# Reworking a three-helix minibinder against a DUF6673 domain protein

The target is a DUF6673 domain-containing protein from *Cellulosilyticum*, and the sequence used may be only one domain of it. The binder is a 66-residue minibinder. Every structure and every outcome below was computed, not measured, so whether any of these designs really binds is unknown.

Target sequence: MIKVNDVELNFDVMDAVQLENYEAALLKVKNTNPAKGLSASGRIKEQCNVVKTFFDEACGAGTAEALFGDSYNYRTHYEAFESFINMISEETKKEQKAMDERVAKYTLNRAQRRAK

Starting binder: PSLAERILAEAERYFGERYPQAAEDVEELRELVEDLGENPEVPEAEKADIVARRAALIILKTLEKL

Here is the predicted structure of the unmutated complex.
């Protein structure tokens, strides 16, 4: 379970649909080019909207409203995005470790058989 | 082909088309499928589950580095 800004997000790194949504949403963020000619406040709103769209696409409609309401505060949006990415990274590490242990059990048994 | 081998083939197409930078990880996945295939004591469903989850972890690792 992932929690951002005291909001619990129902996101499972091993769920195929959620992973597909996360992939698509993240690539959209990476590929976003800033619009030209925006004022400073316009740039803040654009960046906040990128984050709002990311959360709604990755975690479902209504997620950005739950996280941010009507706010366009750059810091809260940036921190929420980074917090989510970091939590995904930590969950990935936990799953990797569990998988490595699971695999080692089976490959050790085969290595023992082949040594004979 | 086994279920694990079908999952591997799908993963190889997916990563080859979209994330060629993951080629080393995909080769390791192929080696894992081969290692599991040599162990008849592991149920086919278990082999497939391991391979599918490992493929998902490669996706997550790849996205982390974007």
């Amino acid at each position: 379970m992932i929690k951002v800004n005291d909001v619990e997000l129902n996101f499972d790194v091993m769920d195929a649909v959620q992973l597909e949504n996360y992939e698509a949403a993240l690539l959209k963020v990476k590929n976003t080019n800033p619009a030209k000619g925006l004022s400073a406040s316009g740039r803040i709103k654009e960046q906040c909207n990128v984050v709002k769209t990311f959360f709604d696409e990755a975690c479902g409609a209504g997620t950005a409203e739950a996280l941010f309401g009507d706010s366009y505060n750059y810091r809260t949006h940036y921190e929420a995005f980074e917090s989510f990415i970091n939590m995904i990274s930590e969950e990935t590490k936990k799953e990797q470790k569990a998988m490595d242990e699971r695999v080692a059990k089976y490959t050790l048994n085969r290595a023992q058989r082949r040594a004979k | 082909p086994s279920l694990a081998e079908r999952i591997l083939a799908e993963a190889e197409r997916y990563f080859g088309e979209r994330y060629p930078q993951a080629a080393e990880d995909v080769e390791e996945l192929r080696e894992l499928v081969e290692d599991l295939g040599e162990n008849p004591e592991v149920p086919e469903a278990e082999k497939a589950d391991i391979v599918a989850r490992r493929a998902a972890l490669i996706i997550l690792k790849t996205l982390e580095k974007l």

The site on the target was mostly helical. One part, around L19, Y22, E23, L26 and L27, was largely greasy with an acid in it. The other ran from E95 and M99 through R102 and Y106 to R110 and was rich in positive charge. M14 and V13 sat in a loop nearby.

Helix 3 of the binder did most of the work in the starting model. Its I50, L57, L60 and L63 covered greasy target surface, while E46 and D49 paired with target R102. Helix 2 added L32, L36, D35 and E38, the last two facing target arginines. Y14 and Y19 hydrogen-bonded to target E23.

Each candidate was compared with the best design so far, called the reference. At first, that was the starting binder.

## 1. E64S

E to S at position 64, on helix 3, was predicted to make the binder less sticky toward the target. The reference stayed put. E64 had hydrogen-bonded to target S89, and S64 made no steady contact. Serine is shorter and uncharged, so it probably could not replace that bond.

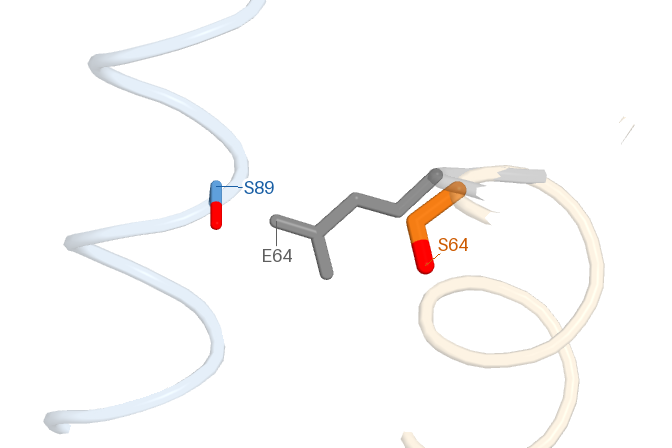
Close-up of E64S near target S89, with the old side chain in gray, the new one in orange and the target's residues in blue. In every panel, a dashed line is a polar contact in that particular model; a bond that most other predictions lack is treated as absent in the text.

## 2. D49E and L63H

This candidate paired D to E at position 49 with L to H at position 63, both on helix 3. Together they probably impaired binding badly, according to the model, and the reference was kept. D49 had formed a salt bridge with target R102, and L63 had packed against Y22 and E23. The model gave no reliable placement for the new complex, so its contacts explain nothing, and the two substitutions can't be separated.

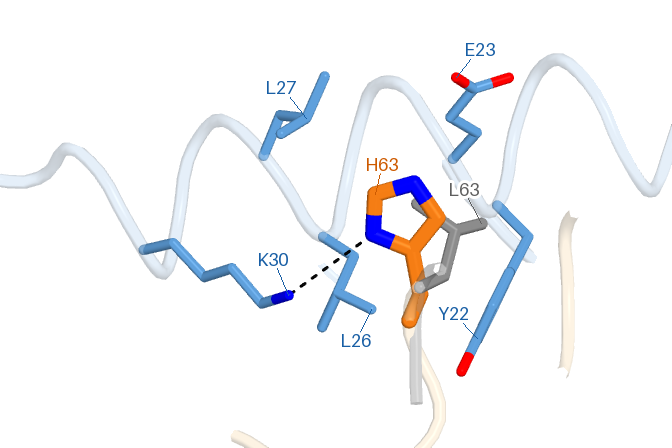
Close-up of L63H with target residues Y22, E23, L26, L27 and K30.

## 3. L63W

L to W at position 63 was tested alone, and it seemed to diminish predicted affinity by a large margin. The reference was unchanged. L63 had rested on target Y22 and E23. Tryptophan is much bulkier, which may not have suited the space there, but without a trustworthy pose that remains a guess.

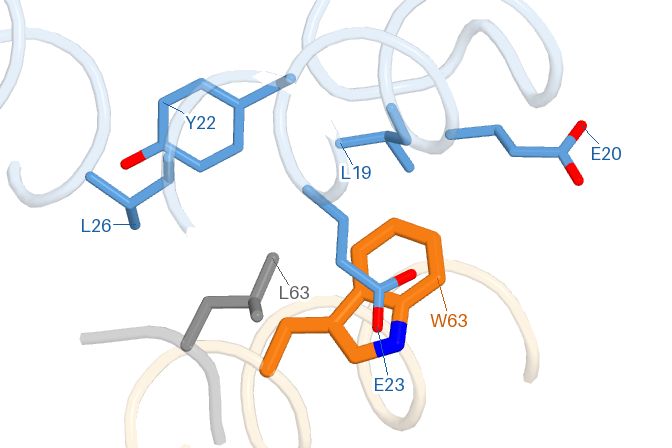
Close-up of L63W with target residues L19, E20, Y22, E23 and L26.

## 4. E38Y and E46R

Here E became Y at position 38 on helix 2, and E became R at position 46 on helix 3. Per the model, binding moved downward relative to the reference, which was retained. E38 had made salt bridges with target R110 and R114; Y38 only packed on R110 and R113, with a backbone hydrogen bond to R110. R46 still touched Y106 but now put a positive charge near R102. Losing acids beside target arginines is a likely reason, though the pair hides each one's share.

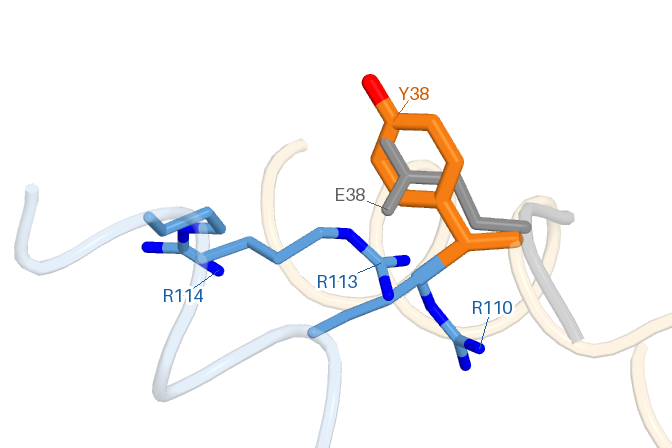
Close-up of E38Y with target residues R110, R113 and R114.

## 5. I50E

With I to E at position 50, on helix 3, the candidate was predicted to bind worse than the reference, so it was dropped. I50 had packed on target M99, R102 and Y106. E50 gained a salt bridge with R102 but lost the other two contacts, and neighboring E46 and D49 lost their own salt bridges with R102. The new charge probably duplicated a job already being done, at the cost of greasy contact.

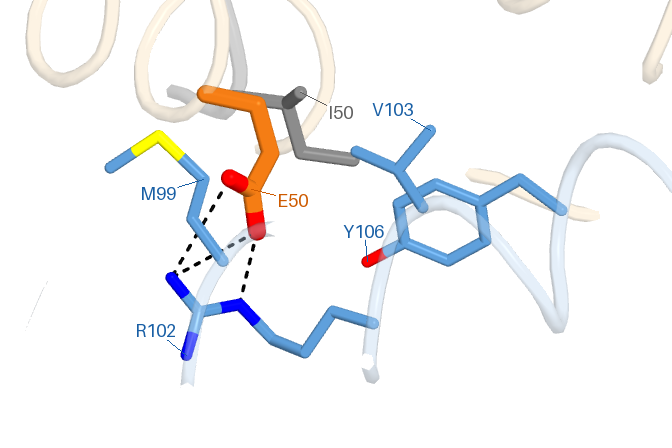
Close-up of I50E with target residues M99, R102, V103 and Y106.

## 6. D49Q

D to Q at position 49 left a binder predicted to bind the target less readily, and the reference carried on. D49's salt bridge with target R102 became a hydrogen bond from Q49 to the same residue. Glutamine is neutral, so the likely loss was charge attraction. A new salt bridge between binder R53 and target E95 did not make up for it in the prediction.

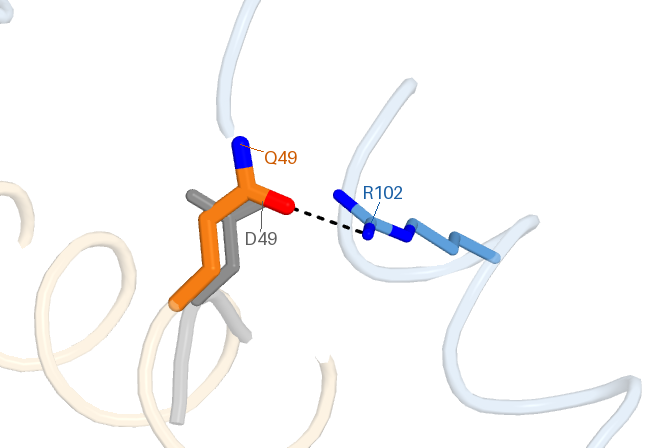
Close-up of D49Q with target residue R102.

## 7. L60I

L to I at position 60, on helix 3, was predicted to make the binder far less sticky toward the target. The reference held. L60 had packed on V13, L19, Y22 and T92; I60 kept the last three, lost V13 and picked up I88. Binder D35 even gained a salt bridge with target R113. The differently branched side chain may have fitted less well, but these contacts don't account for so large a drop.

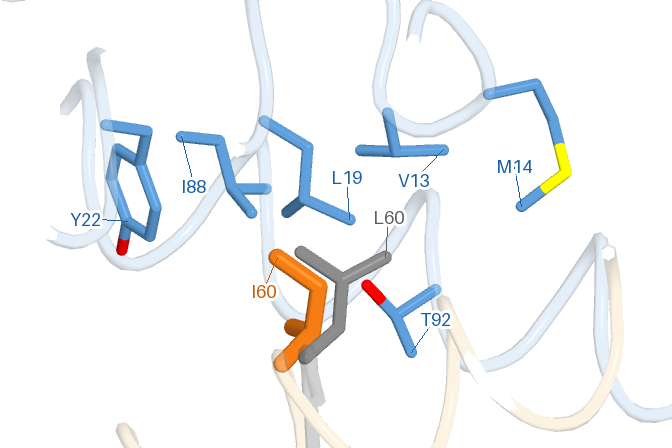
Close-up of L60I with target residues V13, M14, L19, Y22, I88 and T92.

## 8. N39D and L57W

N to D at position 39, in a loop, was combined with L to W at position 57 on helix 3. The pair probably impaired binding severely, as modelled, and was not carried forward. N39's side chain had hydrogen-bonded to the backbone of target Y106, and L57 had packed on M14, T92, E95 and Q96. With no dependable pose for the new complex, the cause stays open.

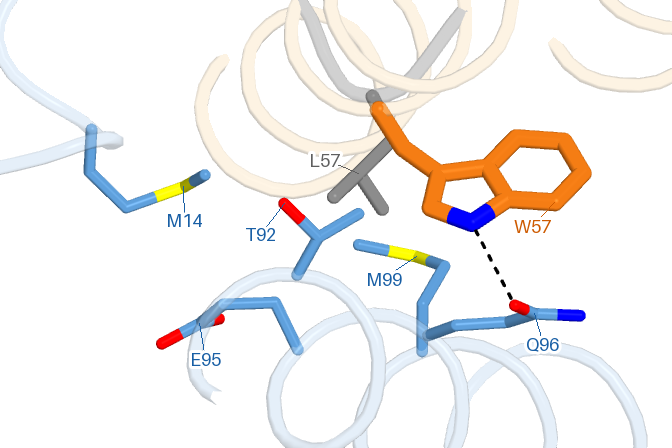
Close-up of L57W with target residues M14, T92, E95, Q96 and M99.

## 9. I59L and K61R

This candidate changed I to L at position 59 and K to R at position 61, both on helix 3. Together they seemed to enhance predicted affinity, and the pair became the new reference. I59 had packed on target L19; L59 reached both L19 and E23. K61 had no steady contact, while R61 lightly touched T92 and Q96. The slightly wider contact may have helped, but neither substitution was tested alone.

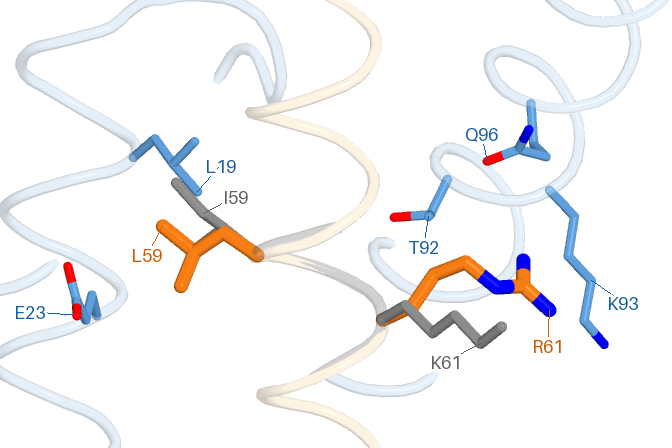
Close-up of I59L and K61R with target residues L19, E23, T92, K93 and Q96.

## 10. D35E and R53Q

D to E at position 35 on helix 2 came with R to Q at position 53 on helix 3. Per the model, binding moved neither up nor down to speak of, and the reference was kept. E35 lost D35's salt bridge with target R110 and touched only T107. Q53 still packed on M14 and M99, and hydrogen-bonded to R102 where R53 had placed a like charge. A loss and a gain may have canceled out.

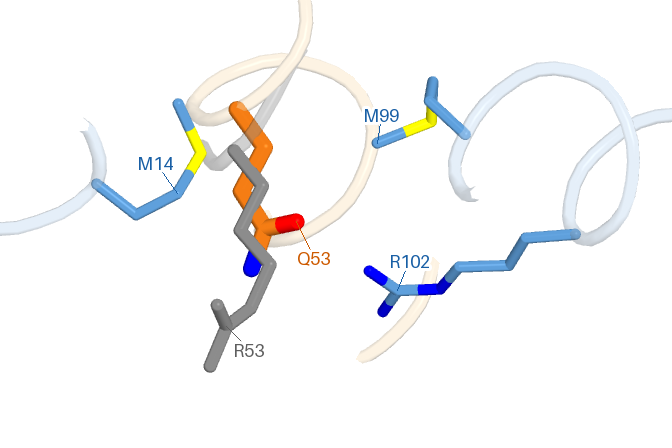
Close-up of R53Q with target residues M14, M99 and R102.

## 11. E46R and L57M

E to R at position 46 was joined by L to M at position 57. Versus the reference, this candidate was predicted to bind far worse, and it was rejected. R46 kept its contacts with target Y106 but lost the salt bridge with R102, as expected when an acid becomes a base. M57 held E95, Q96 and M99 but lost M14 and T92. The two effects can't be divided.

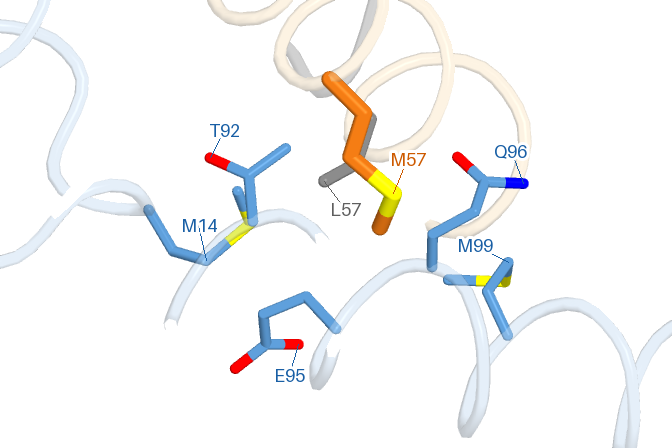
Close-up of L57M with target residues M14, T92, E95, Q96 and M99.

## 12. R54Q

With R to Q at position 54, on helix 3, the binder was predicted to bind the target more readily, and this became the new reference, on top of I59L and K61R. R54 had made a salt bridge with target D100. Q54 gave that up and hydrogen-bonded to Q96, as did binder R61. Two polar contacts on Q96 may have outweighed one salt bridge, and here the substitution stood alone.

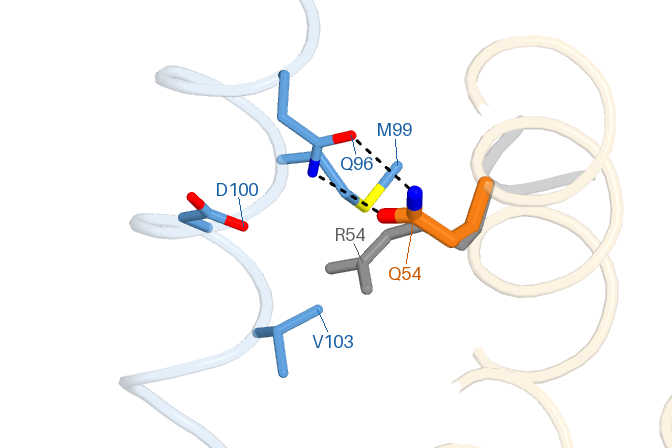
Close-up of R54Q with target residues Q96, M99, D100 and V103.

## 13. N39D and D49S

N to D at position 39 and D to S at position 49 were predicted to leave the binder less sticky toward the target, so the reference stayed. Both new side chains made only faint contact, D39 with target Y106 and S49 with R102. E46 and I50 also lost their hold on Y106. New salt bridges from binder E31 and D35 to R110 did not rescue the prediction. Short, neutral S49 probably could not replace the charge pairing with R102.

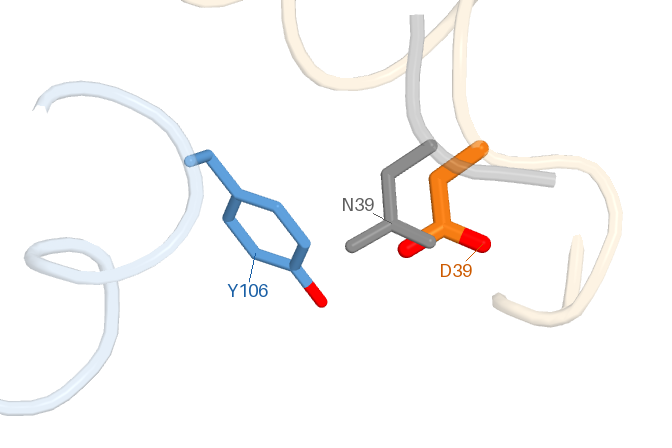
Close-up of N39D with target residue Y106.

## 14. E38Y and E64D

E to Y at position 38 and E to D at position 64 probably made little or no difference to binding, by the model's estimate. The reference was not replaced. E38 no longer had a steady contact in this reference, and Y38 only grazed target R113. D64 kept the hydrogen bond to S89 but not the packing. Keeping an acid at 64 likely preserved what mattered there.

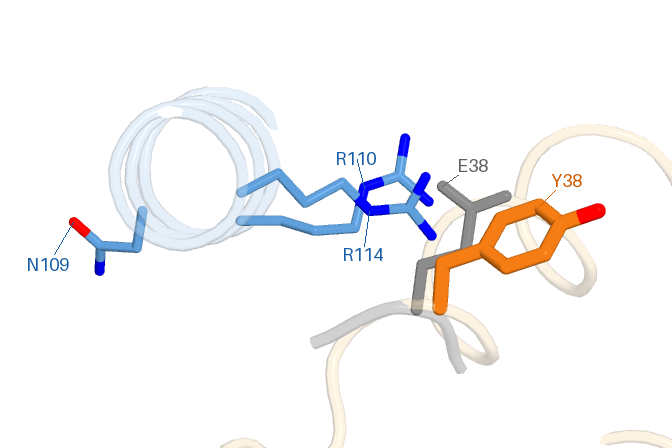
Close-up of E38Y with target residues N109, R110 and R114.

## 15. N39D and L57F

N to D at position 39, this time with L to F at position 57, seemed to diminish predicted affinity greatly. The reference was retained. D39 lost the hydrogen bond to target Y106, and E46 and I50 stopped packing on that residue. F57 touched the same four residues as L57: M14, E95, Q96 and M99. The contact list therefore shows no fault at 57, though bulky, flat phenylalanine may have fitted poorly.

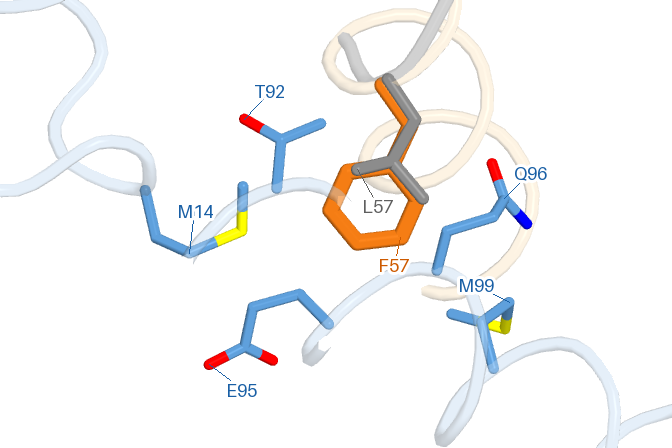
Close-up of L57F with target residues M14, T92, E95, Q96 and M99.

## 16. E46D and L66F

E to D at position 46 was paired with L to F at position 66, near the binder's C-terminal end. Per the model, binding moved downward from the reference, which stayed in place. D46 kept the salt bridge with target R102 but lost Y106, plausibly because aspartate is shorter. F66 packed more fully on L26, L27 and K30, yet that did not lift the pair.

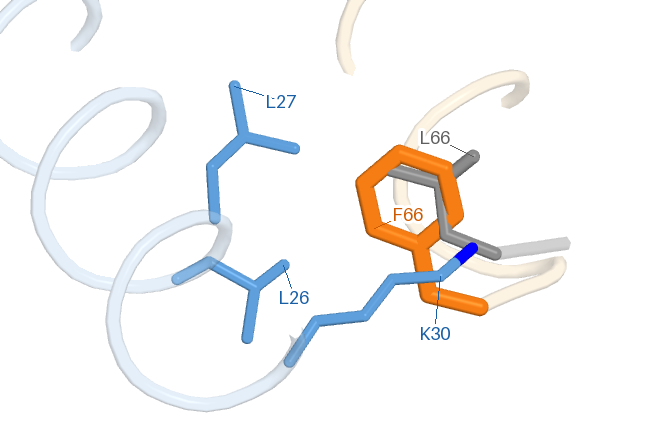
Close-up of L66F with target residues L26, L27 and K30.

## 17. Y19Q

With Y to Q at position 19, in a loop, the candidate was predicted to bind worse than the reference and was set aside. Q19 kept the hydrogen bond to target E23 but lost the packing against it. Glutamine has no aromatic ring, so the missing surface contact is the likely reason.

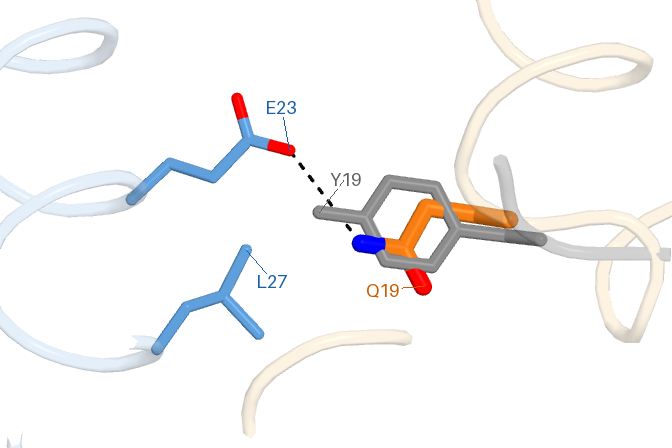
Close-up of Y19Q with target residues E23 and L27.

## The best design

The overall best was the candidate from trial 12, carrying I59L, K61R and R54Q. It was predicted to bind far better than the starting binder, with a confidently modelled interface.

Final binder: PSLAERILAEAERYFGERYPQAAEDVEELRELVEDLGENPEVPEAEKADIVARQAALILLRTLEKL

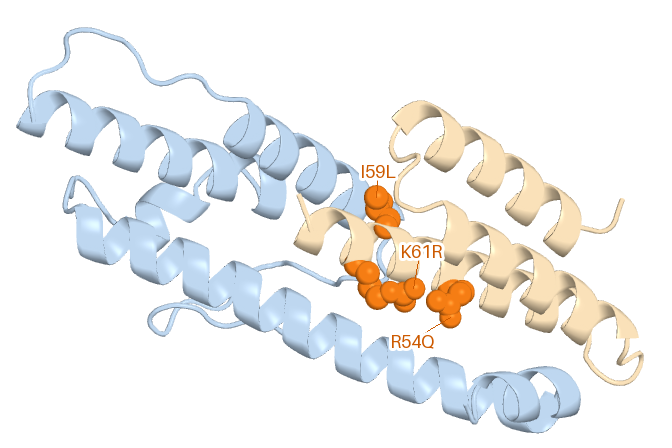
The whole final complex, with the target in pale blue, the binder in pale orange and the side chains that differ from the start as orange spheres.

## What this target wants from a binder

The predictions favored a greasy stripe along helix 3. Leucine at 60 and 63 looked hard to replace: L60I and L63W each failed badly alone. Leucine at 57 also beat W, M and F, though each of those came with a second substitution. Position 50 favored isoleucine over a charged glutamate.

Around target R102, the predictions favored acids. D49 outdid glutamine in a clean test, and E46 looked best left as glutamate, though its variants were only tried in pairs. Avoid adding positive charge at 46.

At the edges, position 64 wanted an acid that could reach S89, and position 19 favored tyrosine against E23. Asparagine at 39 was probably worth keeping for its bond to the backbone of Y106, but N39D was never tested alone. Glutamine at 54 was a clear predicted gain, while credit for L59 and R61 must be shared. Positions 35, 38 and 53 seemed more tolerant, with the doubt that paired substitutions bring.